# A minibinder on the helices of Roseospira hemerythrin

The starting design was an 86-residue minibinder that laid its first and fourth helices against a mostly helical face of the target, hemerythrin from Roseospira. All structures and effects on binding described here were computed, and however reasonable they look, none was measured.

Target sequence: MALIEWKERMSVGVEALDNDHRKLIGLLNQLHDVMRSERSDETPSQIVRELVKYTEYHFDCEERLMRLSRYPDYEAHVRIHRDLKRRLVSFEQKLLSVPESEALILPLFDFLSDWLMRHILREDMKYRPYLTRATPTASAPTTDTPAKDTPAKDTKDTTAPPPTAPSTSP

Starting binder sequence: QVDPELLRKIAKYALFLALYAEEPPVYGGRISPRLAEISDRLAEAGRESGEEEYERRSAAILAELSPEEAEALYEFLFDEMDKEFQ

From binder helix 1, Tyr13, Phe16 and Tyr20 covered a patch formed by target Leu104, Pro107, Leu108 and Phe111. From helix 4, Phe78, Met81, Asp82 and Phe85 surrounded target Phe111. Salt bridges lined the edges, including those from binder Lys9 and Lys12 to target Asp114 and Asp110. Each mutant was built on the running best, initially this design, and compared with it.

## The patch around target Pro107 and Phe111

The predicted effect of Tyr13Gln/Phe16Met was negative. Binder Tyr13 had packed against target Asp110 and Phe111 and hydrogen-bonded to Asp114, while Phe16 had covered Leu104, Pro107 and Leu108. The mutant could not be placed reliably. Trading two rings for flexible chains may have loosened the packing, but the substitutions were not tested separately.

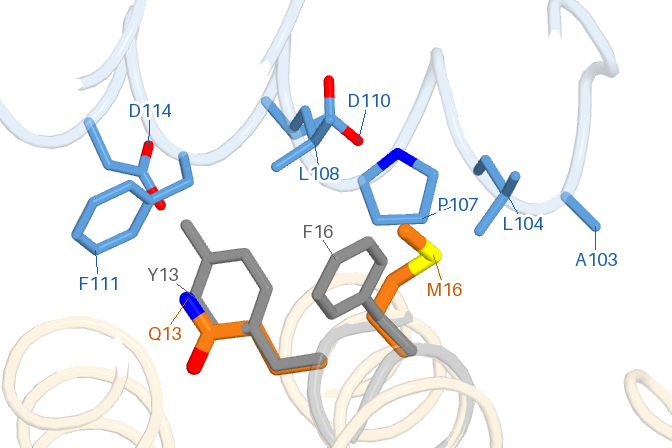
Tyr13Gln/Phe16Met laid onto the earlier pose near target Leu104, Pro107, Phe111 and Asp114, with old side chains gray, new ones orange and target residues blue. Throughout, dashed lines are the polar contacts of just the one model drawn; a bond that most other predictions lack is treated as absent in the text.

Met81Tyr was disfavored by the calculation. The methionine on binder helix 4 had rested against target Phe111, and with tyrosine no dependable pose emerged. A rigid ring may fit poorly where a pliable chain had sat.

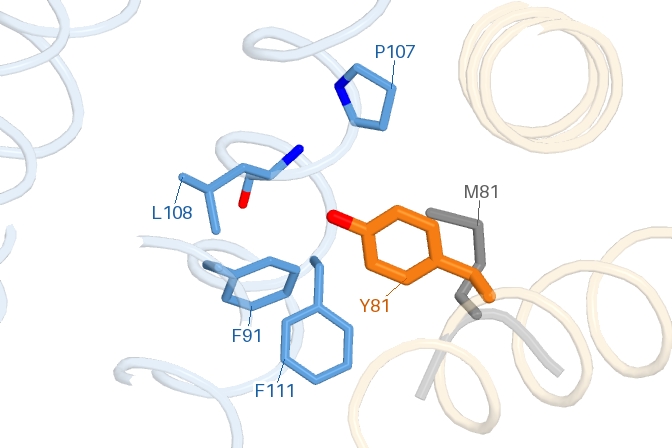
Met81Tyr with target Phe91, Pro107, Leu108 and Phe111.

Lys12Val was predicted to be about neutral and was not kept. The lysine's salt bridge to target Asp110 gave way to valine packing on Pro107. Binder Arg8 picked up a bridge to Asp110, which may have offset the loss.

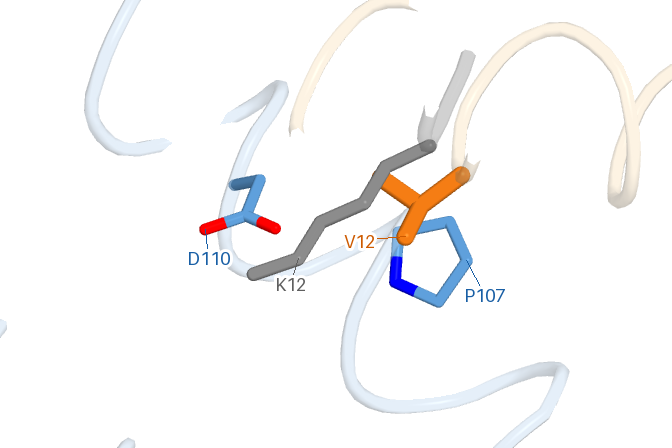
Lys12Val beside target Pro107 and Asp110.

Tyr13Trp came out ahead in the prediction and became the running best. Tryptophan gave up the hydrogen bond to target Asp114 but kept the packing on Asp110 and Phe111. It also lay against Pro107 and hydrogen-bonded to that residue's backbone. The indole probably suited the site because it offers both a broad nonpolar face and an NH donor.

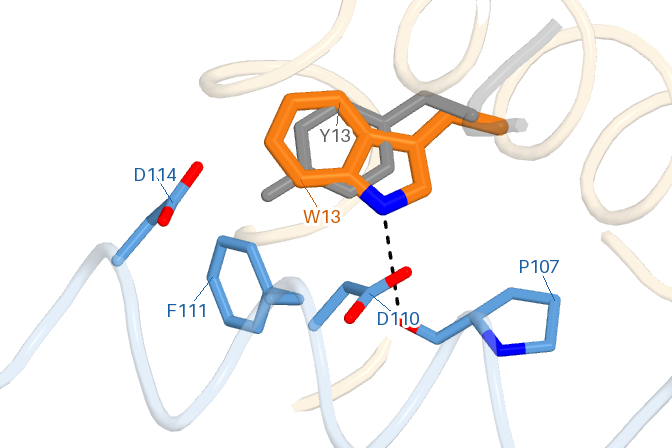
Tyr13Trp among target Pro107, Asp110, Phe111 and Asp114.

For Tyr20Glu/Met81Tyr, the predicted effect was strongly negative. The original binder residues had touched target Leu104 and Phe111, respectively, and the mutant had no trustworthy placement. This pair alone could not show how much each substitution cost.

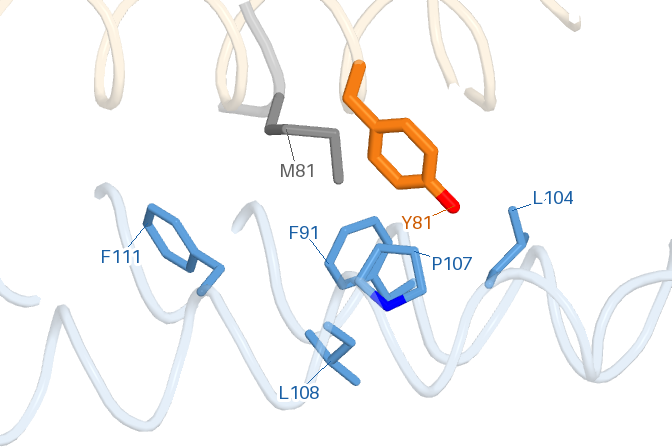
Met81Tyr in the double mutant, with target Phe91, Leu104, Pro107, Leu108 and Phe111.

## Binder helix 4 and its polar contacts

Tyr74Phe was predicted to be highly deleterious. It removed only the hydroxyl through which binder Tyr74 had hydrogen-bonded to target Asp114, yet the pose became uncertain. That bond was probably an important anchor, perhaps more so once position 13 no longer bonded to the same carboxylate.

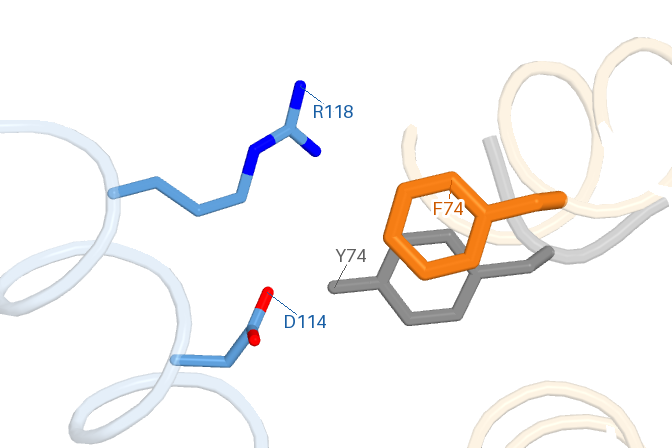
Tyr74Phe near target Asp114 and Arg118.

Met81Tyr, now alone on the Trp13 background, fell far behind in the prediction. The methionine's contact with target Phe111 again gave way to an unresolved pose, so tyrosine was costly even without Glu20.

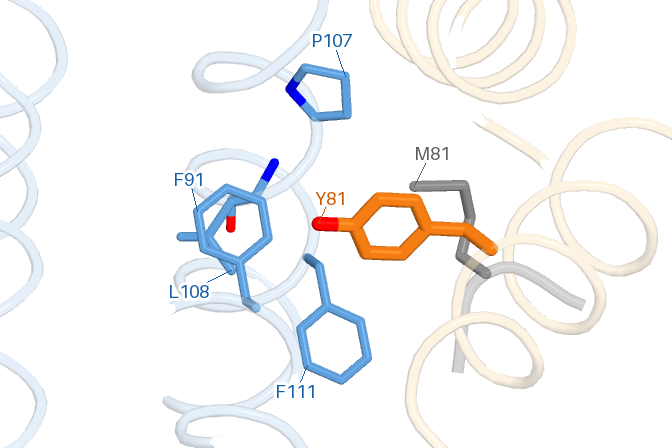
Met81Tyr facing target Phe91, Pro107, Leu108 and Phe111.

The calculation disfavored Asp82Ser. In the running best, the aspartate had formed a salt bridge with target Arg87 and a hydrogen bond with Trp115. Serine still hydrogen-bonded to Arg87 and touched Phe111, but lost the charge pairing and the Trp115 bond. A neutral hydroxyl was apparently an incomplete replacement for the carboxylate.

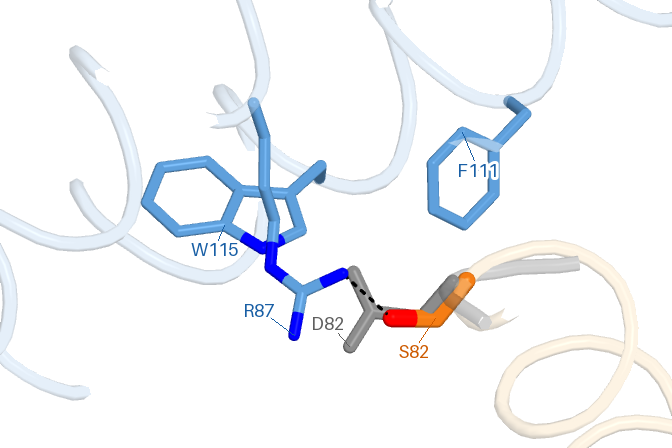
Asp82Ser with target Arg87, Phe111 and Trp115.

Glu75Ile also had a negative predicted effect. Binder Glu75 had paired with target Arg118, whereas isoleucine made no lasting contact with the target. The likely cost was a salt bridge lost with no packing gained in return.

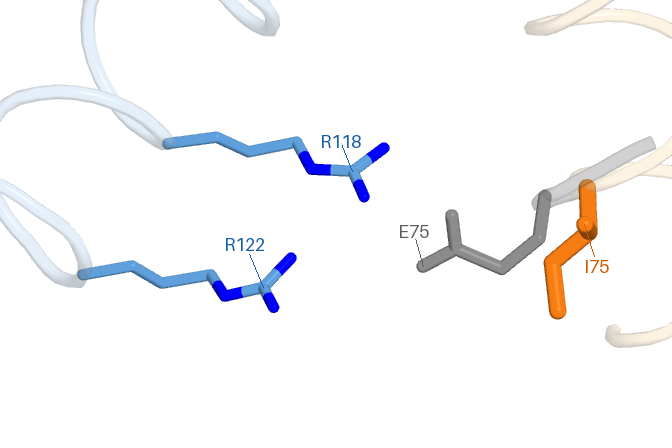
Glu75Ile near target Arg118 and Arg122.

## The rim of helix 1 and the core beside it

Lys12Thr/Tyr20Glu was favored by the calculation and became the running best. On this background binder Lys12 already leaned on target Pro107, and threonine did likewise. Glu20 kept the tyrosine's contact with Leu104 and added one with Val98, presumably through its methylene groups. Binder Glu5 also came near target Asp110, a like-charge pairing that would not be expected to help. The contacts did not clearly explain the gain, and neither substitution could be credited alone.

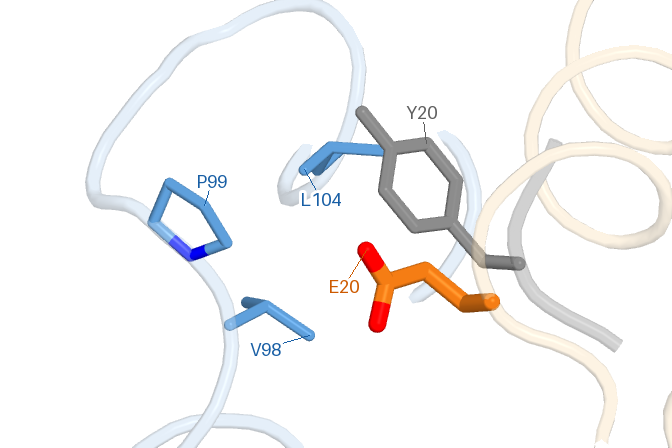
Tyr20Glu in the double mutant, with target Val98, Pro99 and Leu104.

Phe78His came out far behind in the prediction. Binder Phe78 had nestled among target Phe111, Asp114, Trp115 and Arg118, and the histidine mutant could not be positioned with confidence. The smaller, more polar ring probably filled this site less well.

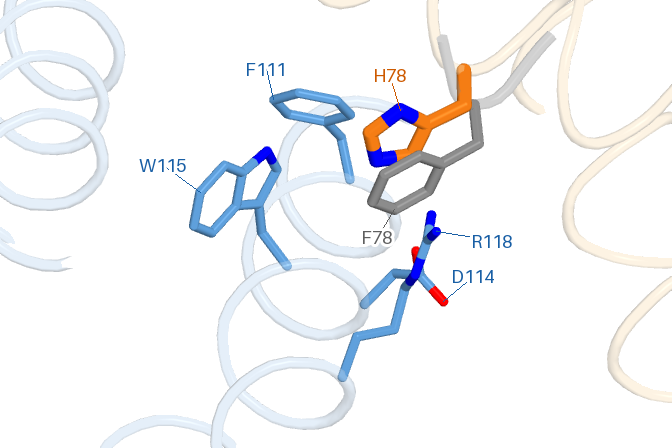
Phe78His among target Phe111, Asp114, Trp115 and Arg118.

On the new running best, Met81Tyr was strongly disfavored by the calculation. No convincing pose replaced the one in which methionine met target Phe111, so the helix 1 substitutions had not made tyrosine acceptable.

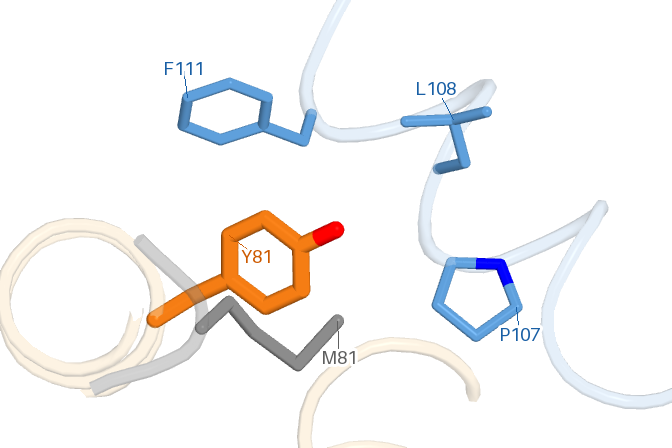
Met81Tyr next to target Pro107, Leu108 and Phe111.

Leu15Arg was predicted to be beneficial and was carried forward. Both leucine and arginine only grazed target Ala103, and elsewhere binder Phe85 lost a backbone hydrogen bond to target Ser90. These contacts did not account for the improvement.

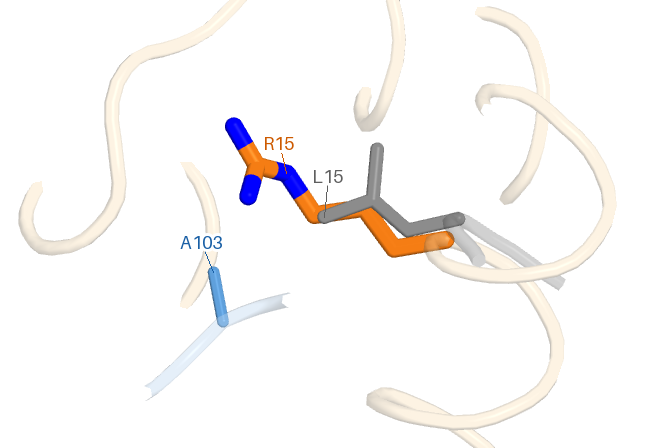
Leu15Arg beside target Ala103.

With Arg15 in place, the predicted effect of Phe78His was strongly negative. This time a pose was available: histidine still touched target Phe111 and Arg118 but had lost the phenylalanine's packing on Asp114 and Trp115. That supported the inference that the site needed a larger, less polar ring.

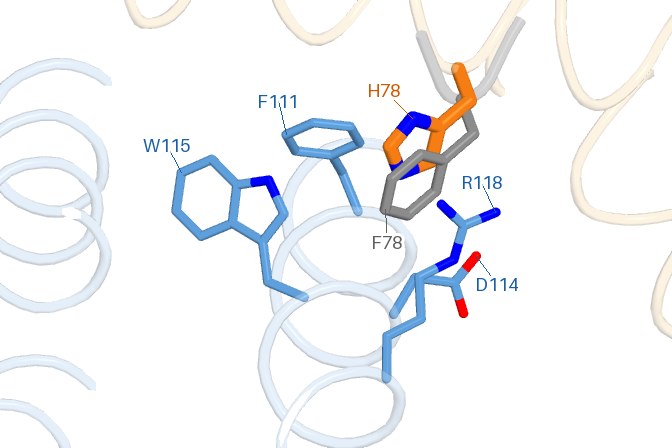
Phe78His with target Phe111, Asp114, Trp115 and Arg118.

## The space around target Leu108

Phe16Tyr made little difference in the prediction, and phenylalanine stayed. Either ring on binder helix 1 covered target Leu104, Pro107 and Leu108. The added hydroxyl seemed to be tolerated without finding a partner.

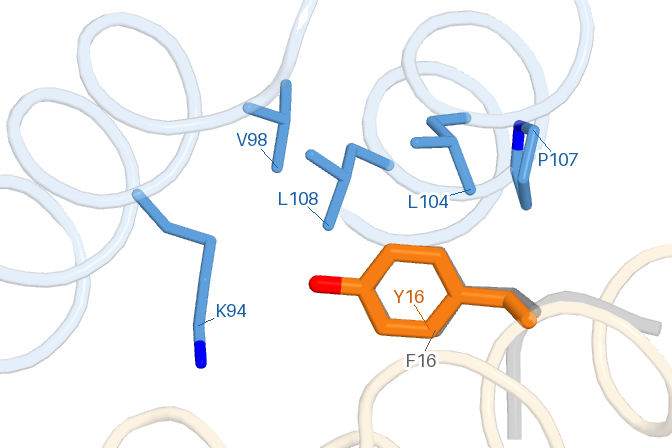
Phe16Tyr with target Lys94, Val98, Leu104, Pro107 and Leu108.

Tyr27Phe/Met81Tyr was predicted to be highly deleterious. Position 27, in a binder loop, had no persistent target contact with either ring. Tyr81 kept the methionine's contact with target Phe111, reached Pro107 and Leu108, and hydrogen-bonded to the Leu108 backbone. Binder Phe16, however, lost its hold on Leu108, suggesting that the two rings competed for space.

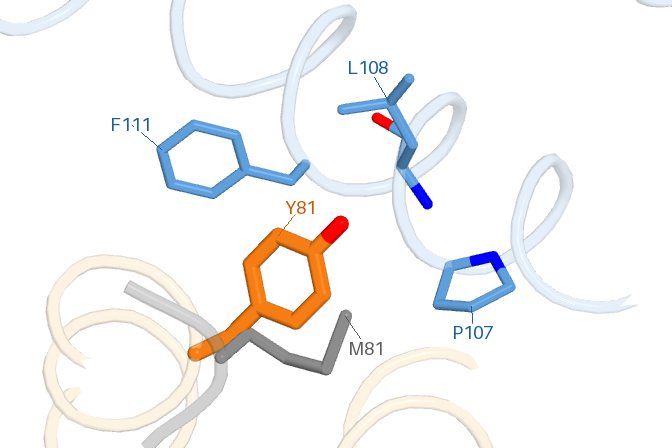
Met81Tyr in the double mutant, against target Pro107, Leu108 and Phe111.

Met81Tyr alone on this background came out behind in the prediction, though by less than the pair. Tyrosine made the same new contacts, and binder Phe16 again lost target Leu108, while binder Thr12 and Phe85 gained packing on target Leu106 and Leu88. Crowding might explain both this rearrangement and the earlier uncertain poses. Extra contacts did not amount to a better predicted fit.

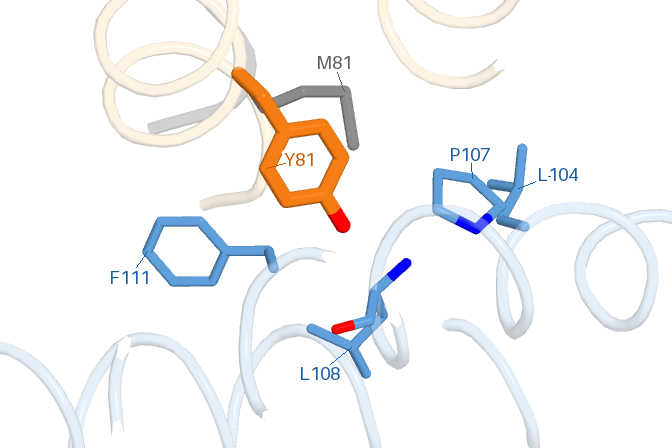
Met81Tyr with target Leu104, Pro107, Leu108 and Phe111.

## The assembled interface

The best design overall carried Lys12Thr/Tyr13Trp/Leu15Arg/Tyr20Glu. It came out far ahead of the start in the prediction, with a confidently modelled interface.

Final binder sequence: QVDPELLRKIATWARFLALEAEEPPVYGGRISPRLAEISDRLAEAGRESGEEEYERRSAAILAELSPEEAEALYEFLFDEMDKEFQ

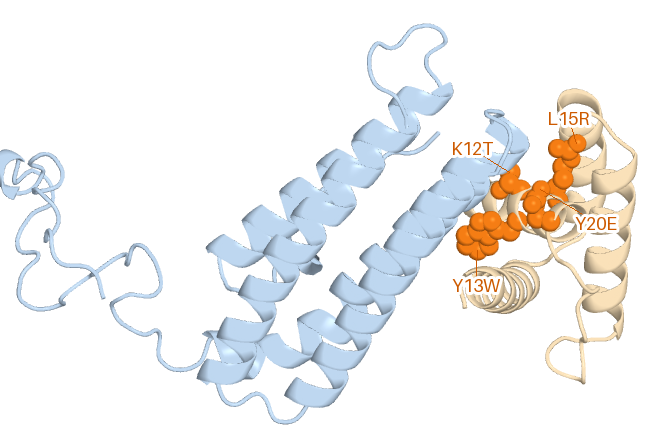
The whole final complex, with the target pale blue, the binder pale orange and the side chains that differ from the start as orange spheres.

The predictions favored a nonpolar core around target Pro107, Leu108 and Phe111. On the binder, that meant tryptophan at 13 to pack and bond to the target backbone, phenylalanine or tyrosine at 16, phenylalanine at 78 and flexible methionine at 81. Phe85 also packed broadly, though it was never varied.

Around this core, the calculation preferred matched polar partners: the Tyr74 hydroxyl for target Asp114, and acids at 75 and 82 for target Arg118 and Arg87. Binder Arg8 and Lys9 supplied positive charges for target Asp110 and Asp114. The rim allowed more change, with Thr12 and Glu20 favored together and Arg15 favored for unclear reasons. The predictions argued against tyrosine at 81, histidine at 78, replacing the rings at 13 and 16 together with flexible chains, and removing the hydroxyl or charges at 74, 75 and 82.